Interviewer: The target is a DUF4258 domain-containing protein from unclassified Candidatus Micrarchaeota, possibly just one domain of it: MEYPFPKWLGKPVLFSRHASEEALNDNIPAAKILETLEEGVETKEKRRKGVLELVKGFKDEVLKVVVADRGDCWLVVTVIRFKR

The starting binder is a nanobody: QVQLVESGGGLVQAGGSLRLSCAASGRIPSNYRMGWFRQAPGKEREFVAVVSISGGDTDYAHSVKGRFTISRDNAKNTVYLQMNSLKPEDTAVYYCAVVRRLRGRLYAAYWGQGTQVTVSS

Structure prediction before any mutation:
């Protein structure tokens, strides 16, 4: 079993310092961020090549996760929470 | 966690047909697709065909369009590739995959171990 990092689309998911701080400040569990990647909907927002933006609704909020394809990993760059 | 098991590969003469099967174990989210890729020796793995989980939305590589048909049996969580009018150029290891289309690109979440298809002239 290989568990150093969770995987998405065959590659490990890493968090930038900025994204980790955002998640901590807003009390957003890593599991919720990963669920947004796995089950969320890609936005129509145009981003730089290799950067994706996914959004998922939850009971009392919407999460937006911005993630970059670094080749060997996915790097979560930004996590934004919108309260309802 | 999804495991994929391919079957149906083998040796066939040019002009013949084969049917590949891929059974999936585990849950596949509805925004994913199942499909087939292939890799000939010394070449990069290339897209062959993909089908939505519902079975109604398909896409094919130009090189196989009209000769190959992808389908899915939702009750069995199984995808099929019917390969007709086979050519020696179709010789490759065929891999089943669970993929997601993001920004027009297919990303593979899970791969099978592959099944060899050999088309003799």
């Amino acid at each position: 079993m290989e568990y150093p990092f969770p995987k998405w689309l065959g590659k490990p998911v890493l968090f930038s310092r900025h994204a980790s701080e955002e998640a901590l400040n807003d009390n957003i569990p890593a599991a919720k961020i990963l669920e947004t990647l796995e089950e969320g909907v890609e936005t129509k927002e145009k981003r730089r090549k290799g950067v994706l933006e996914l959004v998922k609704g939850f009971k009392d909020e919407v999460l937006k996760v911005v993630v970059a394809d670094r080749g060997d990993c996915w790097l979560v760059v930004t996590v934004i929470r919108f309260k309802r | 966690q999804v495991q994929l098991v391919e079957s149906g590969g083998g040796l066939v003469q040019a002009g013949g047909s084969l049917r590949l099967s891929c059974a999936a174990s585990g849950r596949i989210p509805s925004n994913y697709r199942m499909g087939w890729f292939r890799q000939a020796p010394g070449k990069e793995r290339e897209f062959v065909a993909v089908v939505s989980i519902s079975g109604g939305d398909t896409d094919y590589a130009h090189s196989v369009k009209g000769r190959f048909t992808i389908s899915r049996d939702n009750a069995k969580n199984t995808v099929y590739l019917q390969m007709n009018s086979l050519k020696p150029e179709d010789t490759a290891v065929y891999y089943c995959a669970v993929v997601r289309r993001l920004r027009g690109r297919l990303y593979a979440a899970y791969w099978g171990q592959g099944t060899q298809v050999t088309v003799s002239s």

Where do they meet?

Designer: The target presents a hydrophobic patch of Trp8, Leu9, Leu52 and Trp74, beside an acidic stretch from Glu38 to Glu42 that runs out of a helix into a loop. The binder reaches this site with its CDR1 and CDR3 loops. Numbering is sequential along each chain, with no antibody scheme. All structures and binding effects here are computed, not measured, and may be mistaken.

Interviewer: What does Arg103Glu do in the binder's CDR3?

Designer: It ranks about level with the start, which remains the running best. A salt bridge to the target's Glu42 gives way to like charges close together, but the backbone hydrogen bond to Glu42 and the packing against Leu52 survive. Charge seems to matter little here.

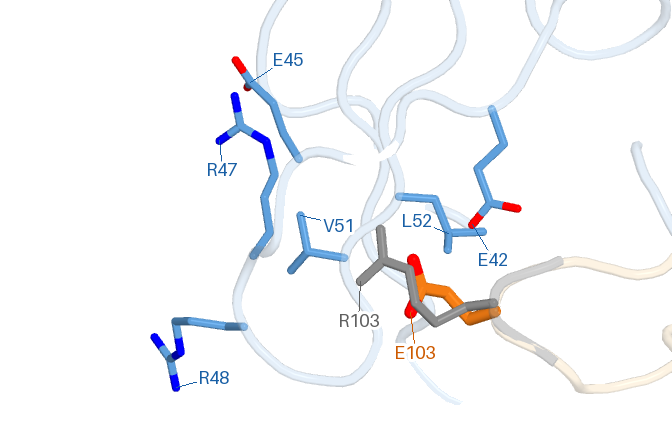
Arg103Glu near target Glu42 and Leu52, with the old side chain gray, the new one orange and target residues blue. Each close-up shows one of several predicted models, with close polar atoms joined by dashes; the text goes by what most predictions agree on, which may be fewer bonds.

Interviewer: And Asn31Arg, in CDR1?

Designer: That comes out ahead in the prediction and becomes the running best. Asparagine only grazes the target. The longer arginine hydrogen-bonds to the backbone of the target's Glu39 and Gly40 and lies against Glu39 and Val41, so its reach probably helps.

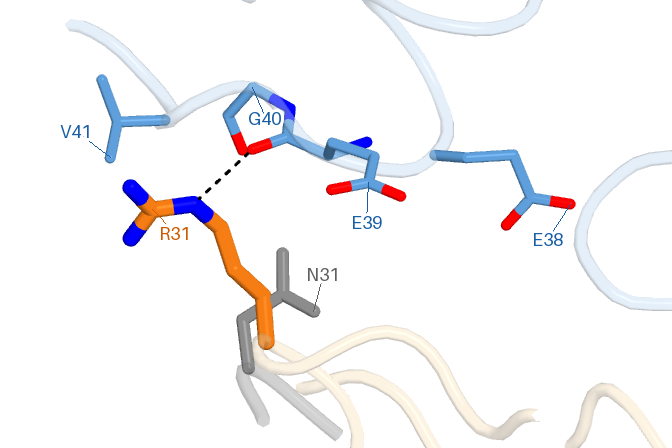
Asn31Arg beside target Glu39, Gly40 and Val41.

Interviewer: What about Leu102Val in CDR3?

Designer: It is a far poorer predicted binder, so leucine stays. Leucine rests against the target's Trp8, Glu42 and Leu52, while valine reaches only Leu52. Being a carbon shorter, it apparently cannot span the patch.

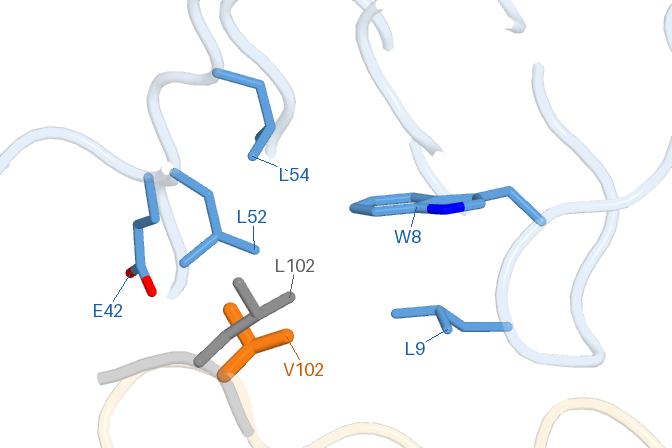
Leu102Val among target Trp8, Glu42 and Leu52.

Interviewer: How does Tyr32Arg fare in CDR1?

Designer: It ranks worse and is dropped. In the running best, tyrosine hydrogen-bonds to the target's Trp8 and Glu38 and packs against Leu9 and Glu38. Arginine offers only a salt bridge to Glu38, which seems too little in exchange.

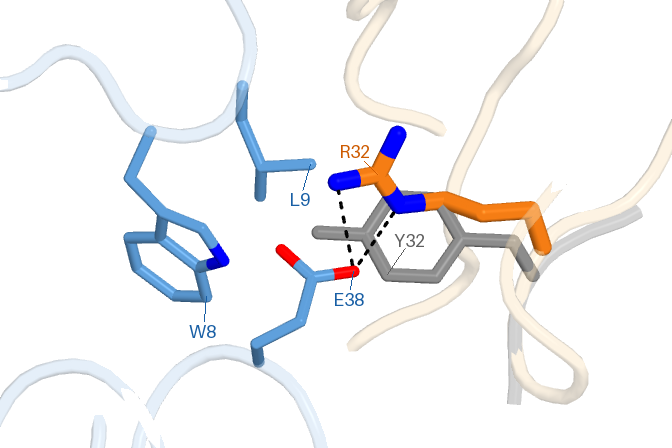
Tyr32Arg near target Trp8, Leu9 and Glu38.

Interviewer: Suppose Arg31Ser is paired with Ala108Gly in CDR3?

Designer: The pair comes out behind in the prediction and is set aside. Serine gives up arginine's hold on the target's Glu39, Gly40 and Val41, while either residue at 108 merely brushes Leu9 and Gly10. The contacts point toward position 31, but neither replacement is isolated.

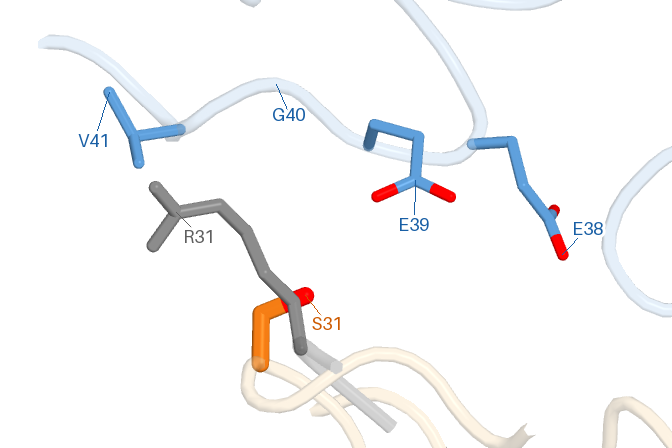
Arg31Ser beside target Glu38, Glu39, Gly40 and Val41.

Interviewer: What happens with Arg100Leu in CDR3?

Designer: It ranks far worse, so arginine stays. Arginine lies against the target's Leu9 and hydrogen-bonds to the backbone of Leu37, Glu38 and Gly40, at the helix end. Leucine's side chain cannot donate such bonds, which may be why no reliable binding arrangement emerges.

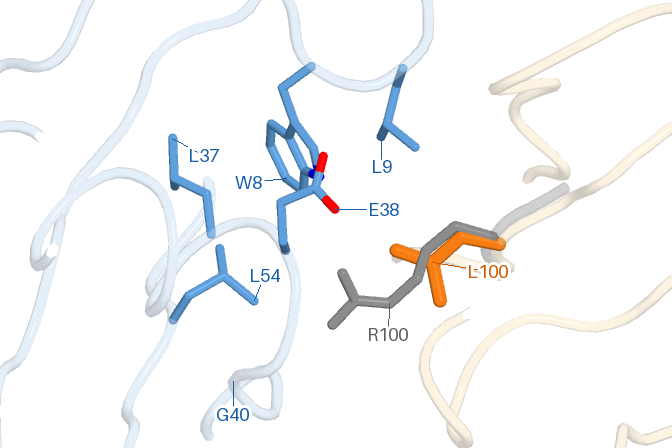
Arg100Leu near target Leu9, Leu37, Glu38 and Gly40.

Interviewer: And Ala108Ser?

Designer: The ranking is essentially unchanged, and alanine is retained. Both side chains only skim the target's Leu9 and Gly10, so the added hydroxyl has no evident partner.

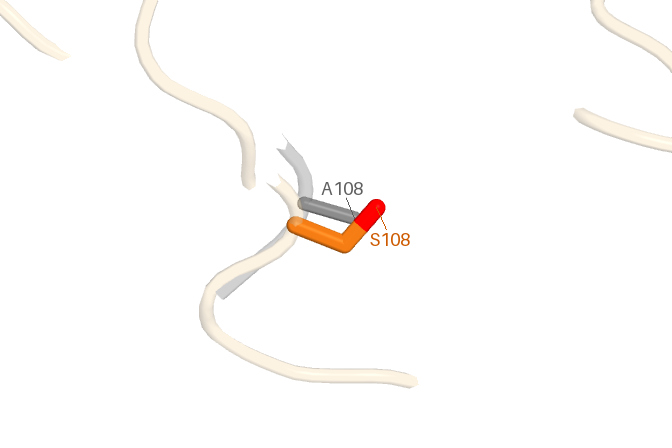
Ala108Ser, with no target residue close enough to draw.

Interviewer: What does Arg100Lys give?

Designer: A poorer predicted binder, which is not kept. Lysine packs against the target's Trp8 and Leu9 and still bonds to the backbone of Glu38 and Gly40, but misses Leu37. With the charge preserved, I infer that arginine's broad, forked tip serves these backbone oxygens better.

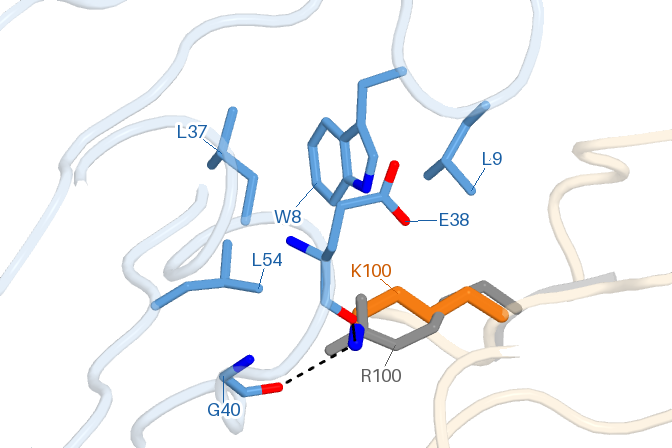
Arg100Lys near target Trp8, Leu9, Leu37, Glu38 and Gly40.

Interviewer: How about Tyr32Phe with Leu102Lys?

Designer: That design falls far behind in the prediction and is discarded. It has no dependable placement on the target. Phenylalanine lacks tyrosine's hydrogen-bonding hydroxyl, and lysine puts a charge where leucine meets the target's Trp8 and Leu52. Either could contribute.

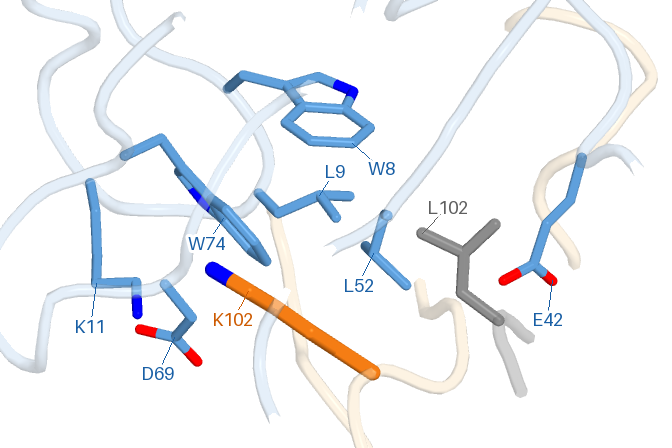
Leu102Lys, laid onto the earlier design's pose, near target Trp8, Glu42 and Leu52.

Interviewer: And Arg31Trp with Tyr32Lys?

Designer: Together they rank far worse, and neither is kept. The binder's position becomes uncertain, so I cannot describe new contacts. The pair removes both the arginine along the target's Glu39 and the ring against Leu9, and their effects cannot be separated.

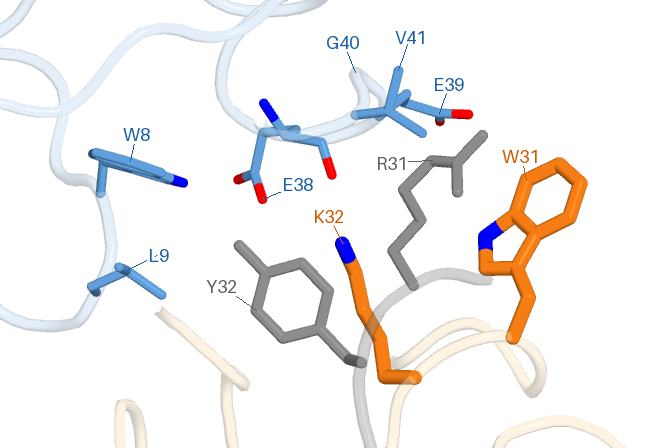
Arg31Trp and Tyr32Lys, laid onto the earlier design's pose, near target Leu9, Glu38 and Glu39.

Interviewer: What if Arg100Lys comes with Tyr107Trp, also in CDR3?

Designer: This is a much poorer predicted binder, and the running best stands. No trustworthy complex emerges. Since lysine alone costs less, tryptophan probably adds to the loss, perhaps by crowding the spot where tyrosine meets the target's Leu9 and Trp74.

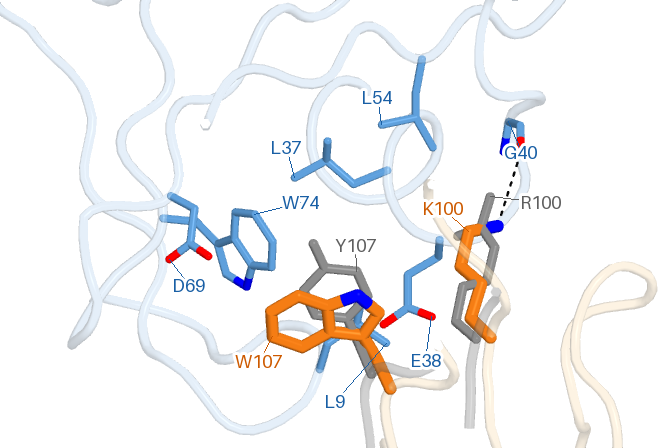
Arg100Lys and Tyr107Trp near target Leu9, Glu38, Gly40 and Trp74.

Interviewer: How does Arg103Lys compare?

Designer: It ranks about the same, so arginine remains. In the running best, arginine bonds to the backbone of the target's Arg47, Arg48 and Val51. Lysine loses the Arg48 bond and some packing on Arg47, but keeps the Leu52 contact and the backbone bond to Glu42, which apparently suffices.

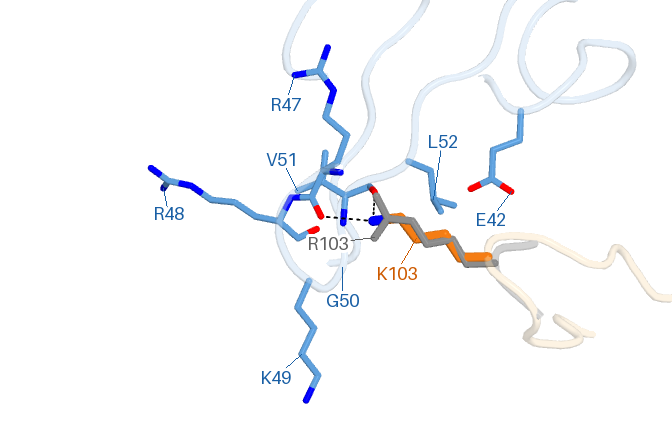
Arg103Lys among target Glu42, Arg47, Arg48, Val51 and Leu52.

Interviewer: What about Arg31Ser with Leu102Val?

Designer: They come out far behind in the prediction and are dropped. The model finds no convincing fit for these shorter side chains. Valine is already very costly alone, so this says little about serine.

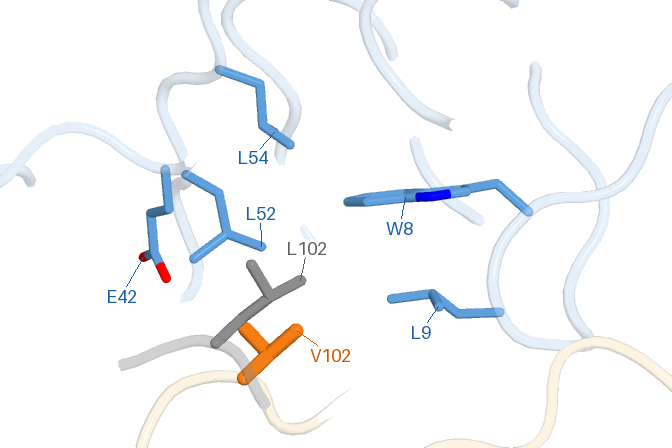
Leu102Val near target Trp8, Leu9, Glu42 and Leu52.

Interviewer: And Arg103Ile?

Designer: It ranks worse and is not adopted. Isoleucine keeps the backbone bond to the target's Glu42 and packs against that residue, but loses Leu52 and the contacts around Arg47. Glutamate and lysine both retain Leu52, so reaching it may matter more than charge.

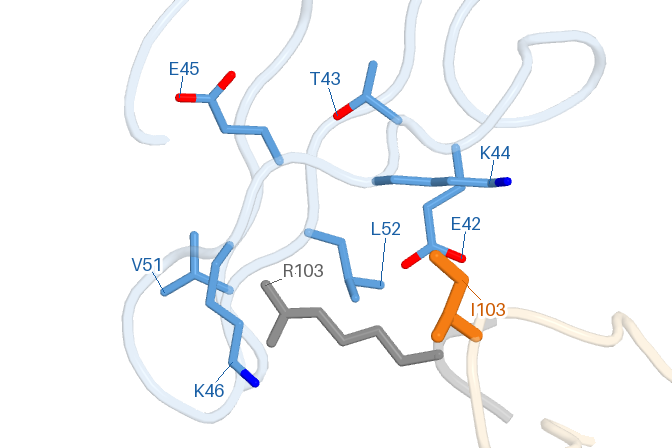
Arg103Ile near target Glu42, Val51 and Leu52.

Interviewer: What does Tyr32Phe do by itself?

Designer: It makes a poorer predicted binder, so tyrosine stays. The ring still rests on the target's Leu9 and Glu38, but the hydrogen bonds to Trp8 and Glu38 vanish. The hydroxyl therefore seems valuable, and new packing by binder Arg103 against target Glu42 does not compensate.

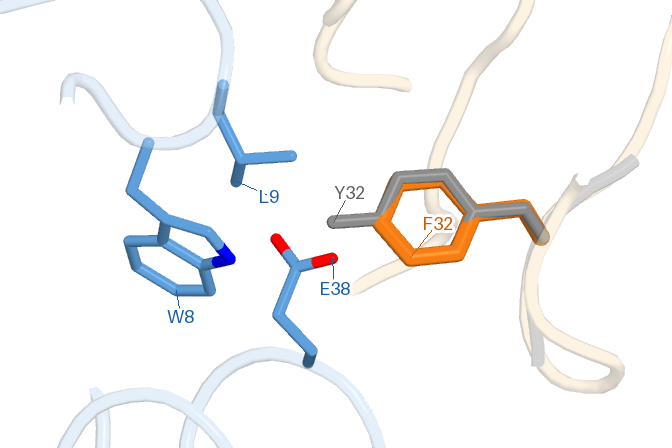
Tyr32Phe beside target Trp8, Leu9 and Glu38.

Interviewer: How do Arg101Lys and Ala108Pro fare together in CDR3?

Designer: They come out ahead in the prediction, and both enter the running best. The contacts do not explain it. Position 101 has no consistent target contact either way, 108 still only grazes the target, and binder Arg100 even loses its bond to target Glu38. Proline might stiffen the loop, but neither replacement can be credited alone.

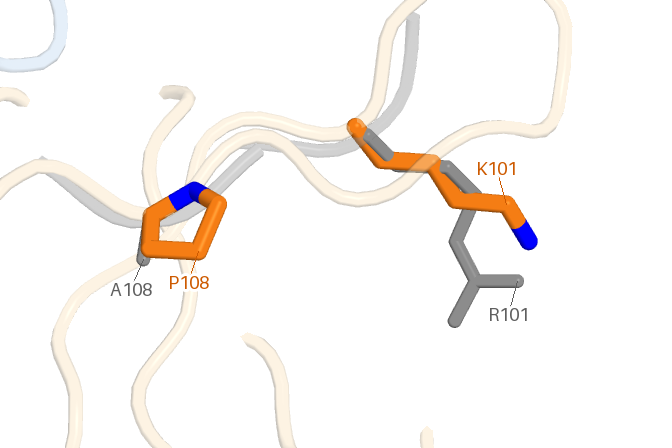
Arg101Lys and Ala108Pro, with no target residue close enough to draw.

Interviewer: What about Tyr107Ile?

Designer: It ranks worse than the new running best and is left out. Isoleucine keeps contact with the target's Leu9 but loses Trp74, suggesting that tyrosine's longer, flat side chain is needed to cover both. Binder Tyr32 picks up a hydrogen bond to target Glu38 without offsetting the loss.

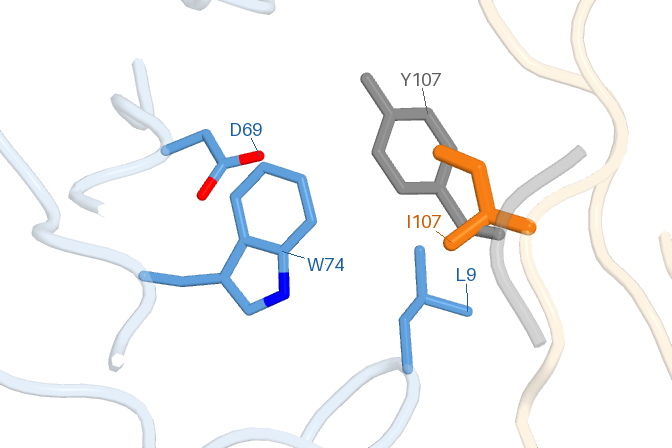
Tyr107Ile near target Leu9 and Trp74.

Interviewer: And Arg31Asn with Arg33Tyr, both in CDR1?

Designer: That design ranks far worse, so both arginines stay. Asparagine keeps the bonds to the target's Glu39 and Gly40 backbone but loses the packing there and on Val41. Position 33 has no stable target contact before or after, and binder Pro29 and Tyr32 gain contacts. Lost packing may contribute, though an indirect effect from 33 is possible.

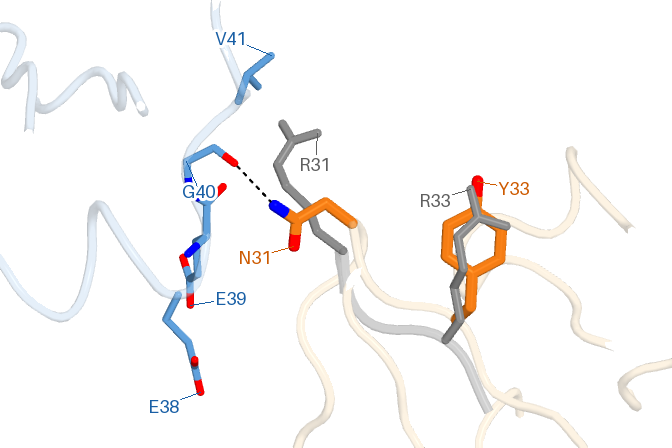
Arg31Asn and Arg33Tyr, with target Glu39, Gly40 and Val41.

Interviewer: What does Arg103Tyr do?

Designer: It is a better predicted binder and becomes the running best. Tyrosine keeps the backbone bond to the target's Glu42 and the packing on Glu42 and Leu52. It gives up bonds to Arg48 and Val51, but adds packing on Thr43 and Arg47 and hydrogen bonds to Thr43 and the Glu53 backbone. A broad ring with a polar tip seems to suit this spot. Nearby, binder Tyr107 takes over from Leu102 in touching target Leu52.

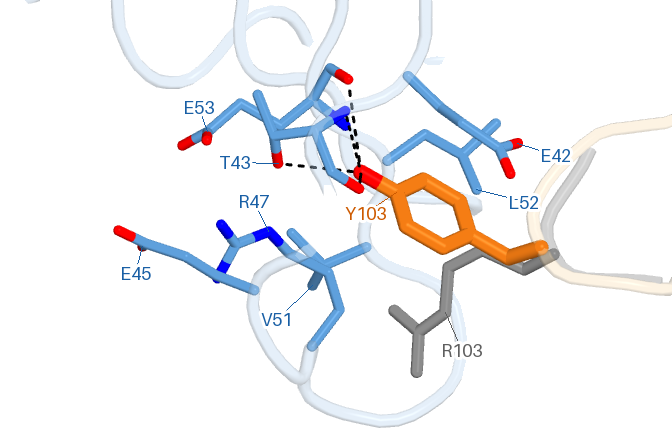
Arg103Tyr among target Glu42, Thr43, Arg47, Leu52 and Glu53.

Interviewer: Which design is best overall?

Designer: That one, carrying Asn31Arg, Arg101Lys, Arg103Tyr and Ala108Pro. It ranks far better than the start, and its interface is predicted with confidence. Its sequence is: QVQLVESGGGLVQAGGSLRLSCAASGRIPSRYRMGWFRQAPGKEREFVAVVSISGGDTDYAHSVKGRFTISRDNAKNTVYLQMNSLKPEDTAVYYCAVVRKLYGRLYPAYWGQGTQVTVSS

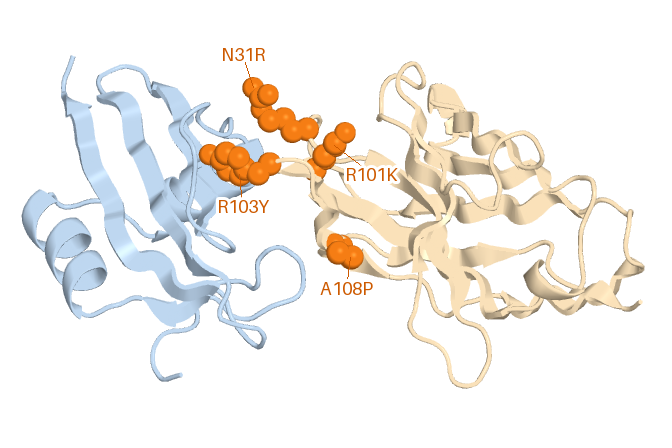
The final complex, with the target pale blue, the binder pale orange and side chains that differ from the start as orange spheres.

Interviewer: So what does this target want from a binder?

Designer: The predictions favor long hydrogen-bond donors along its acidic stretch, with binder Arg100 engaging the backbone at the helix end and Arg31 lying along Glu39 and Val41. Binder Arg27 keeps a salt bridge to Glu39, though it is never varied. Against the hydrophobic patch, they favor leucine at 102, tyrosine at 107, and tyrosine with its hydroxyl at 32. At 103, they prefer a tyrosine that reaches Leu52 and bonds to Thr43. Lys101 and Pro108 are favored as a pair, for unclear reasons.

They disfavor shorter, branched side chains at 102, 103 and 107, leucine or even lysine at 100, and trading the ring at 32 for a salt bridge. On this surface, shape and hydrogen bonding appear to count for more than simply matching charges.